The binder covers a patch on a bacterial ribosomal protein of the L7Ae family, where a strand leads into a helix beside a loop of small and hydrophobic residues. This surface offers both nonpolar side chains to pack against and backbone groups to hydrogen-bond with.

Target sequence: MLSELKNGPKVAGVKQTKRAIGDGRAVRVFLAKDADPRVTEPVEELCREKGIAVEHVPAMKELGAACGIAVGSAVAALVH

Starting design, a 65-residue minibinder: SPPNYDFTDLELEIIVPQLVDLAREGRVTAEVKRHARDVLAMVEASDDAELRRRGRRALERVLAQ

In silico complex, binder last:
């Protein structure tokens, strides 16, 4: 849920999300439905391969706001 | 403190225009400038010379407001 993302430790962007997945720190990954699939599809495939929960959110703007950044984000992760 | 985000070149191509649009709307807050500085650092680290040139030009205008 986006409320968990707003209130908890998180990362934004493909690079930090992939790093968190590889390090075993990713709890859940969030992908924006209006994002360029060239950005989101490789991350979704990685999550499937690693068994990481994925939540699709309506818009990049909403995901960026949940991460506390001024811009939209295609990808973010809740981390431990 | 260090930013908790790090964007690829493809993401930067999307994000830089968003910051420019905020500047055109007159919405360049201190928070927007902080994010613009972080994004500029990522642009400058890119291996793509055209992204560096375009991104630098755009983001320096944002930061000048």
């Amino acid at each position: 849920m986006l409320s968990e993302l707003k209130n908890g430790p998180k990362v934004a962007g493909v690079k930090q999300t992939k790093r968190a997945i590889g390090d075993g720190r990713a709890v859940r990954v969030f992908l924006a439905k209006d994002a360029d699939p060239r950005v989101t599809e490789p991350v979704e495939e990685l999550c499937r391969e690693k068994g990481i929960a994925v939540e699709h959110v309506p818009a990049m703007k909403e995901l960026g706001a949940a991460c506390g950044i001024a811009v939209g984000s295609a990808v973010a992760a809740l981390v431990h | 403190s260090p930013p908790n985000y790090d964007f690829t070149d493809l993401e930067l191509e999307i994000i830089v225009p968003q910051l420019v649009d905020l500047a055109r709307e007159g919405r360049v807050t201190a928070e927007v400038k902080r994010h613009a500085r972080d994004v500029l650092a990522m642009v400058e680290a890119s291996d793509d010379a055209e992204l560096r040139r375009r991104g630098r030009r755009a983001l320096e205008r944002v930061l000048a407001q």

The binder's N-terminal loop runs along target Ala12 to Gln16. Its first helix reaches from target Arg38 and Val39 across to Val71, and its second helix meets target Ile69 and Ala70.

All the structures and binding outcomes that follow are computed, not measured. Each mutant is made from the best design so far and compared with it.

## Mutant 1: Glu31→Asp

Q: Binder Glu31, in the second helix, only grazes target Gly68. What happens when it is shortened to Asp?

A: The mutation is predicted to be neutral and is not kept. Asp31 makes no lasting contact with the target, and there was probably little here to lose.

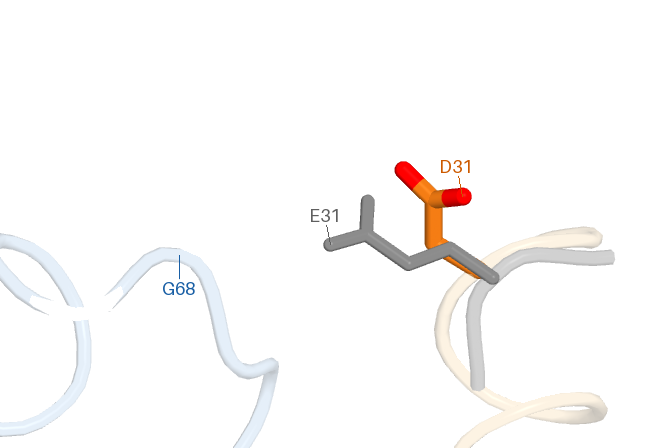
Glu31→Asp near target Gly68, with the old side chain in gray, the new one in orange and the target in blue. Throughout, dashed lines are the polar contacts of just the one model drawn; the discussion ignores those that don't recur across predictions.

## Mutant 2: Phe7→Tyr

Q: In the binder's N-terminal loop, Phe7 rests on target Gly13, and its backbone hydrogen-bonds to target Lys15. What does adding the hydroxyl of Tyr do?

A: It is predicted to strengthen binding, so Tyr7 is carried forward. Tyr makes the same contacts as Phe. Elsewhere, binder Leu22 gains contact with target Ala70, while binder His35 loses its packing and hydrogen bond there, and binder Asp6 loses its backbone bond to target Ala12. These shifts do not readily explain the gain.

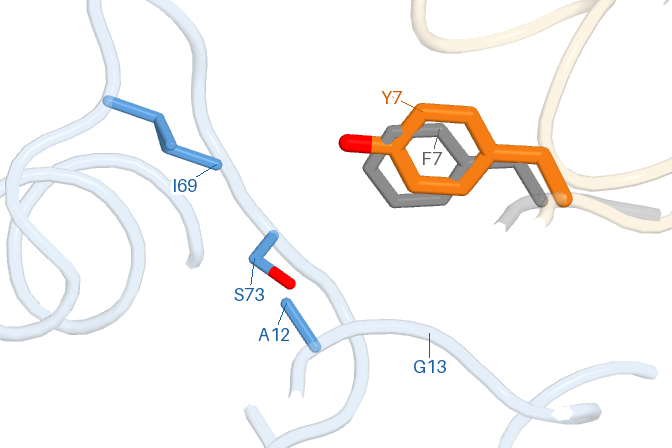
Phe7→Tyr with target Ala12, Gly13, Ile69 and Ser73.

## Mutant 3: Leu10→Asp

Q: Leu10, early in the binder's first helix, lies against target Arg38 and Val39. How does a negatively charged Asp fare here?

A: Binding is predicted to weaken, and Leu10 stays. Asp hardly reaches either residue. An acid beside an arginine looks attractive, but the useful surface is probably the nonpolar part of Arg38, together with Val39.

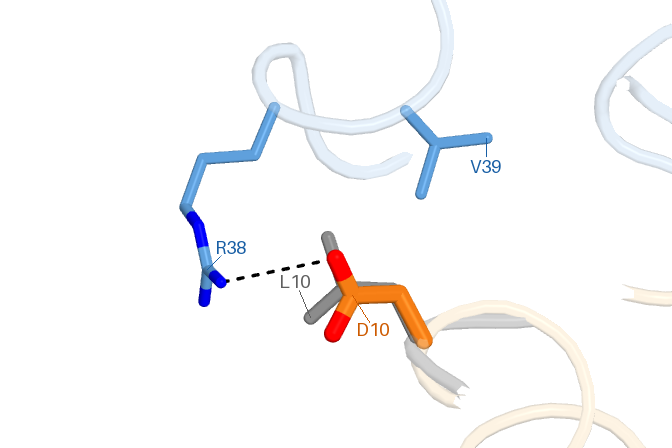
Leu10→Asp with target Arg38 and Val39.

## Mutant 4: Gln18→Thr

Q: Gln18, in the binder's first helix, touches target Val71 and hydrogen-bonds to the backbone of target Gly72. What follows from swapping it for Thr, also polar?

A: The swap is predicted to be deleterious and is dropped. The mutant cannot be placed reliably on the target. Thr is likely too short to reach Gly72, and its β-branch is less suited to a helix.

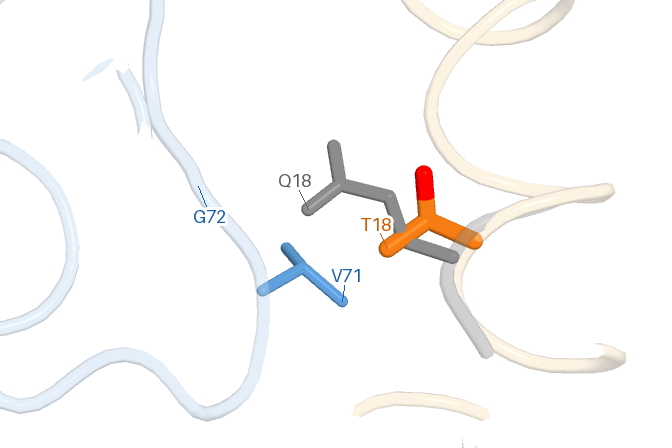
Gln18→Thr with target Val71 and Gly72.

## Mutant 5: Glu11→Asp

Q: From the binder's first helix, Glu11 nestles against target Gly13, Val14 and Val39 and hydrogen-bonds to the Val14 backbone. Does it matter if Asp carries the same charge on a shorter arm?

A: It is predicted to weaken binding greatly, so Glu11 remains. No trustworthy binding arrangement emerges. Val14 begins a target helix, where exposed backbone NH groups welcome a carboxylate, and Asp plausibly falls short of them.

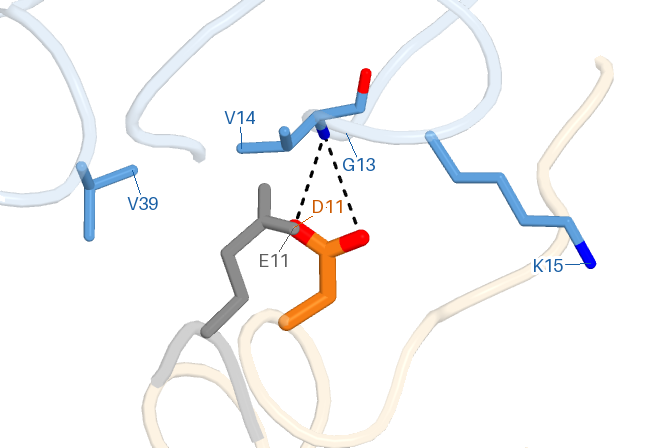
Glu11→Asp with target Gly13, Val14, Lys15 and Val39.

## Mutant 6: Leu19→Phe

Q: Leu19, in the binder's first helix, leans on target Val71. What does the larger, aromatic Phe do there?

A: Phe19 is predicted to be beneficial and joins the best design so far. It still meets Val71, while binder Ile15 loses touch with that residue and binder Asp6 regains its backbone bond to target Ala12. The broad ring may cover the valine more fully.

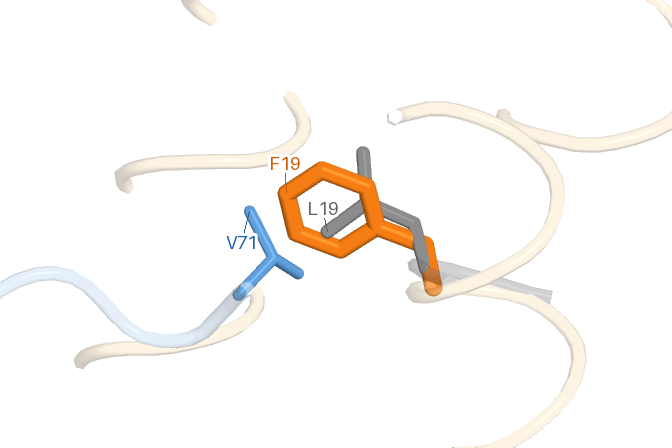
Leu19→Phe with target Val71.

## Mutant 7: Asn4→Ser + Thr8→Trp

Q: In the binder's loop, Asn4 pairs backbone to backbone with target Ala12 and touches Gln16, while Thr8 sits on target Val14 and Lys15. What if the first shrinks to Ser and the second grows to Trp?

A: The pair is predicted to be strongly deleterious, and neither is kept. The binder's placement becomes uncertain. Trp may be too bulky where the loop hugs the target, but the two effects cannot be separated.

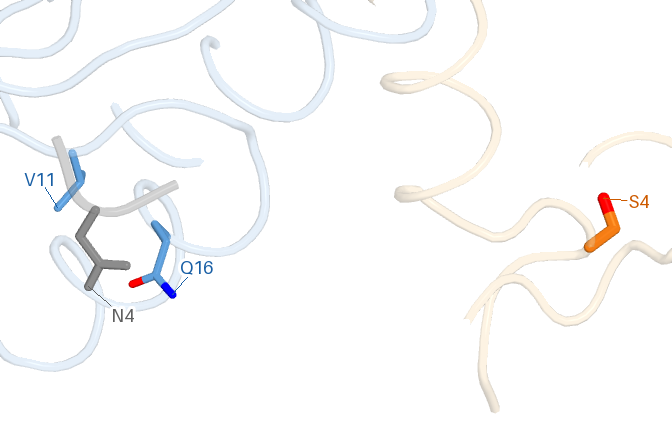
Asn4→Ser, laid onto the earlier design's pose, with target Val11 and Gln16.

## Mutant 8: Phe19→Ile

Q: Binder Phe19 lies against target Val71. How does another hydrophobic residue, Ile, compare?

A: Much weaker binding is predicted, and Phe19 is retained. There is no dependable model of the complex to inspect. Shape seems to matter as well as hydrophobicity, since Ile branches close to the backbone and may not extend over the valine.

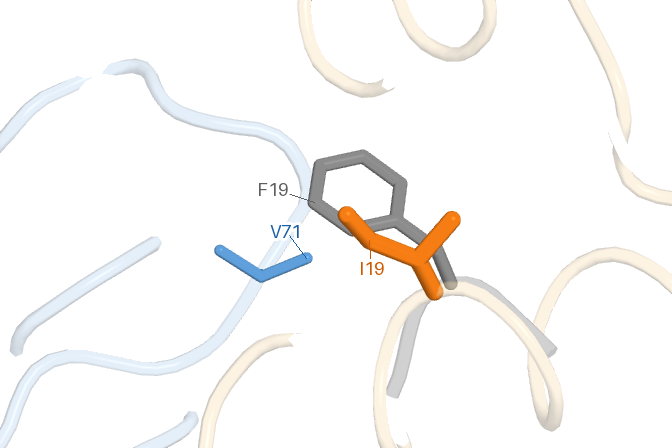
Phe19→Ile with target Val71.

## Mutant 9: Tyr5→Leu + Glu11→Ile

Q: Tyr5, in the binder's loop, contacts target Ala12 and Ile69. Binder Glu11 bonds to the target's Val14 backbone and also touches Gly13 and Val39. What comes of making both aliphatic, as Leu and Ile?

A: Together they are predicted to weaken binding sharply, and both are discarded. The mutant has no well-defined position on the target. An Ile side chain cannot make Glu11's hydrogen bond, a likely cause given the Asp result, although losing the Tyr5 ring may contribute.

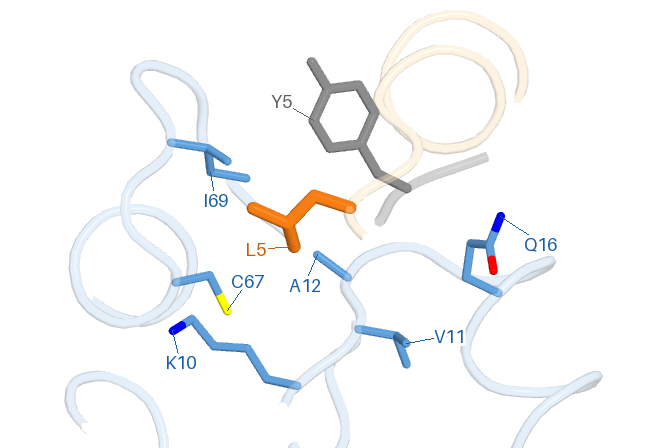
Tyr5→Leu with nearby target residues, including Ala12, Gln16 and Ile69.

## Mutant 10: Gln18→Lys

Q: Binder Gln18 lies along target Val71 and bonds to the Gly72 backbone. What is the effect of a long, positively charged Lys?

A: Predicted binding is about the same, so Gln18 stays. Lys keeps the Val71 contact without the hydrogen bond. Binder Ile15 and Leu22 also come to touch Val71, and binder Asp6 loses its bond to target Ala12. Set beside Thr, this suggests that a long side chain matters more than the Gly72 bond, or that the new packing compensates.

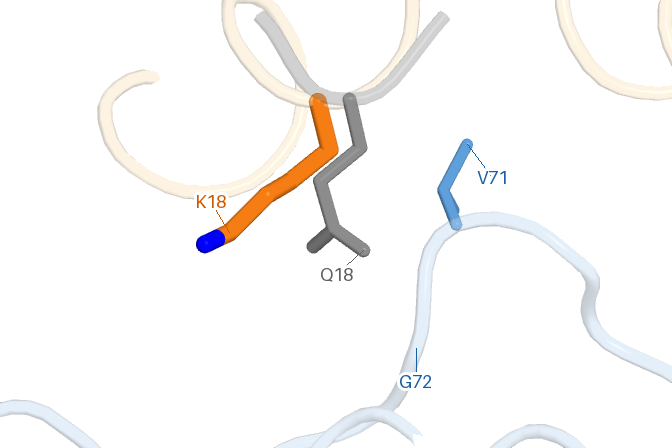
Gln18→Lys with target Val71 and Gly72.

## Mutant 11: Pro3→Glu + His35→Phe

Q: Pro3, in the binder's loop, touches target Cys67 and Ile69, and His35, in its second helix, also touches Ile69. How do Glu and Phe perform in their places?

A: The combination is predicted to be deleterious and is set aside. Phe35 contacts target Ile69 and Val71, but Glu3 has no stable partner. Binder Ile15 gains contact with Val71, while binder Asp6 loses its bond to target Ala12. The cost could lie in the lost proline packing, the lost polarity at position 35, or both.

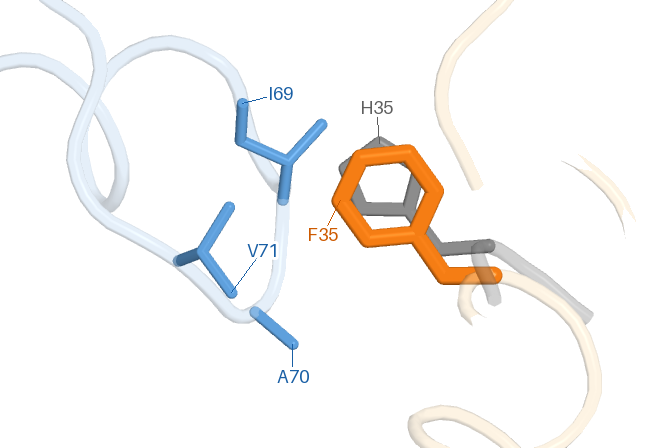
His35→Phe with target Ile69, Ala70 and Val71.

## Mutant 12: His35→Gln + Glu50→Arg

Q: Binder His35 rests on target Ile69, whereas Glu50, in the binder's third helix, has no regular contact with the target. What happens with Gln at 35 and Arg at 50?

A: This pair is predicted to strengthen binding, and both are carried forward. Gln35 keeps the Ile69 contact and hydrogen-bonds to the backbone of target Gly68 and Ala70, while Arg50 stays off the interface. Binder Ile15 regains target Val71, and binder Asp6 loses a salt bridge to target Lys15. An amide that both donates and accepts hydrogen bonds plausibly suits this loop, though a contribution from Arg50 cannot be excluded.

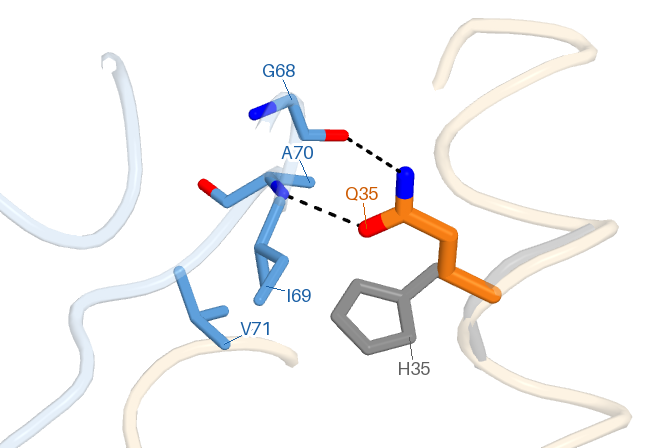
His35→Gln with target Gly68, Ile69, Ala70 and Val71.

## Mutant 13: Phe19→Leu

Q: Binder Phe19 still sits on target Val71. With Gln35 and Arg50 in place, what does returning to Leu do?

A: It is predicted to weaken binding severely, so Phe19 remains. Leu does touch Val71, but the bonds from binder Gln35 to target Gly68 and from binder Asp6 to target Ala12 disappear, even as Asp6 recovers its salt bridge with target Lys15. The ring may help seat the binder so that those hydrogen bonds can form.

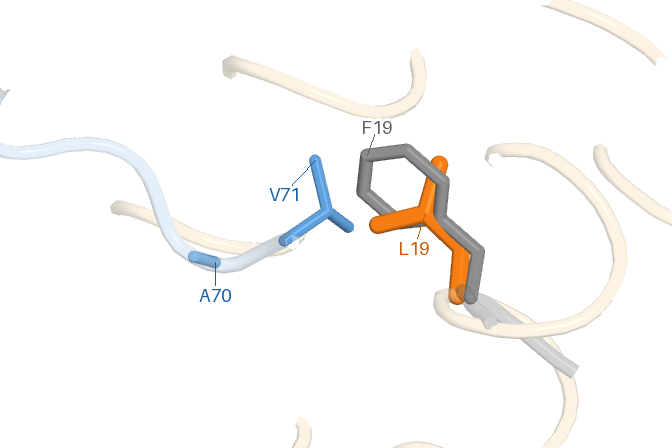
Phe19→Leu with target Ala70 and Val71.

## Mutant 14: Gln35→Ser

Q: Binder Gln35 contacts target Ile69 and bonds to the backbone on either side of it. How does the smaller polar residue Ser fare?

A: Ser is predicted to be deleterious and is not adopted. It merely brushes target Ala70. Binder Ile15 and Leu22 lose their packing on target Val71 and Ala70, and binder Asp6 trades its bond to target Ala12 for the Lys15 salt bridge. Ser is probably too short to bridge the gap to the loop.

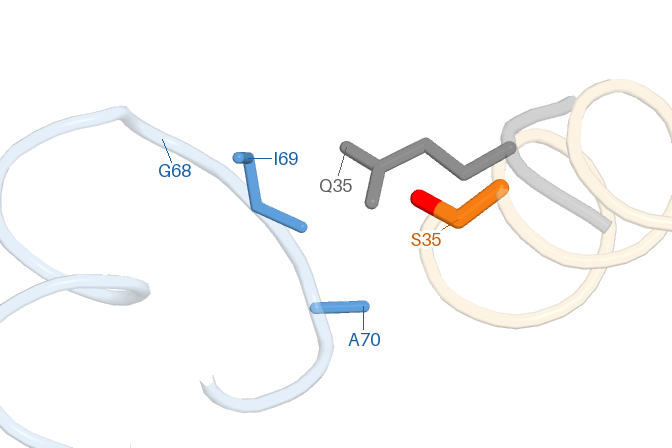
Gln35→Ser with target Gly68, Ile69 and Ala70.

## Mutant 15: Glu11→Trp + Gln35→Phe

Q: Binder Glu11 hydrogen-bonds to the target backbone at Val14, and binder Gln35 does so at Gly68 and Ala70. What if they become aromatic, as Trp and Phe?

A: A large loss of binding is predicted, and neither mutation survives. No convincing docked structure results. Both replacements remove groups that bond to the target backbone, which likely explains the loss, though each one's share is unknown.

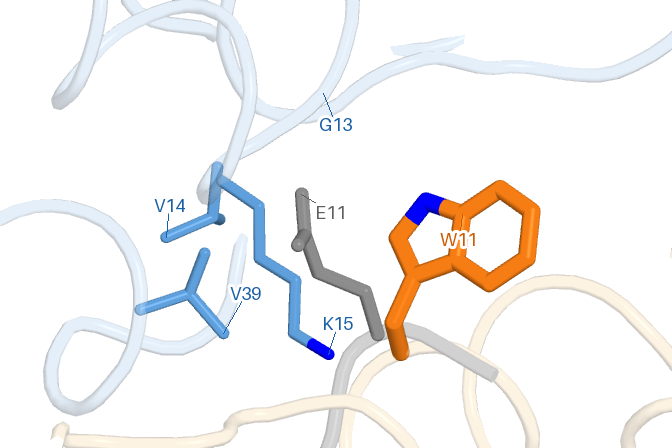
Glu11→Trp with target Gly13, Val14, Lys15 and Val39.

## Mutant 16: Leu10→Phe

Q: Binder Leu10 fits against target Arg38 and Val39. What does the bigger Phe do at this end of the helix?

A: The mutation is predicted to weaken binding, so Leu10 is kept. Phe holds both contacts and also reaches target Asp36, so lost contact is not the explanation. The ring may fit awkwardly, or shield that charged residue from water.

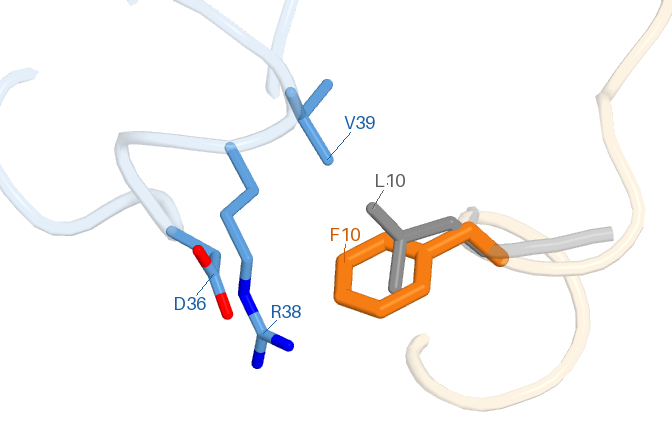
Leu10→Phe with target Asp36, Arg38 and Val39.

## Mutant 17: Tyr7→Phe

Q: Binder Tyr7 lies on target Gly13, with a backbone hydrogen bond to target Lys15. What happens if its hydroxyl is now removed, restoring Phe?

A: The reversal is predicted to be beneficial and is kept. Phe7 stays on Gly13 without the Lys15 bond, which does not account for the gain. Because the opposite mutation was favored earlier, the preference may depend on the intervening mutations or reflect variability in the predictions.

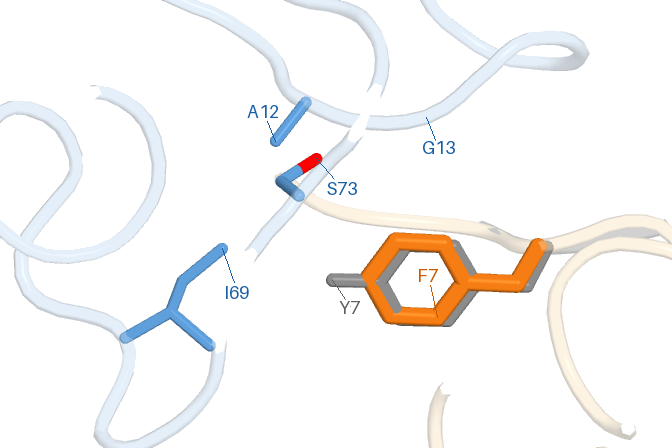
Tyr7→Phe with target Ala12, Gly13, Ile69 and Ser73.

## What this target wants from a binder

The best design overall is mutant 17, which differs from the start by Leu19→Phe + His35→Gln + Glu50→Arg and is predicted to bind far more strongly.

Final sequence: SPPNYDFTDLELEIIVPQFVDLAREGRVTAEVKRQARDVLAMVEASDDARLRRRGRRALERVLAQ

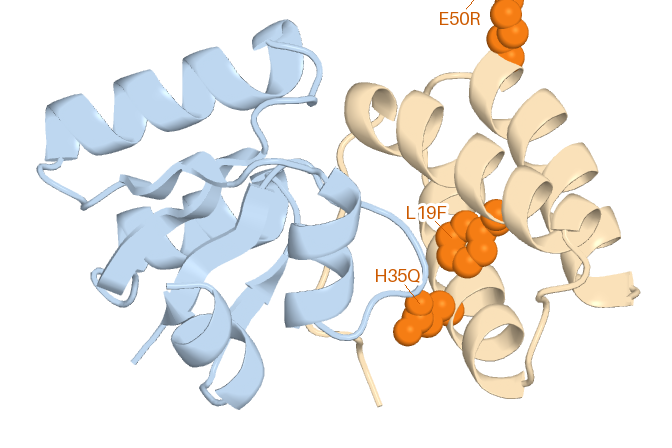
The final complex, with the target in pale blue, the binder in pale orange and the side chains that differ from the start as orange spheres.

The predictions favor a binder that reaches the target's exposed backbone with long polar side chains. Binder Glu11 serves the helix start at target Val14, and binder Gln35 serves the loop at target Gly68 and Ala70. Binder position 18 also seems to need length, with Gln and Lys about equal.

They also favor well-matched nonpolar packing: Phe at binder position 19 against target Val71, and Leu at position 10 against target Arg38 and Val39. The binder's loop pairs with the backbone of target Ala12 and lays an aromatic ring from position 7 on target Gly13, with no consistent preference between Phe and Tyr.

The predictions argue against shortening binder residues 11, 18 or 35, using Leu or Ile at 19, or putting Asp or Phe at 10. Hydrophobic replacements at 11 and 35, and changes to binder Pro3, Asn4, Tyr5 and Thr8, also look risky, although that evidence comes only from paired mutations.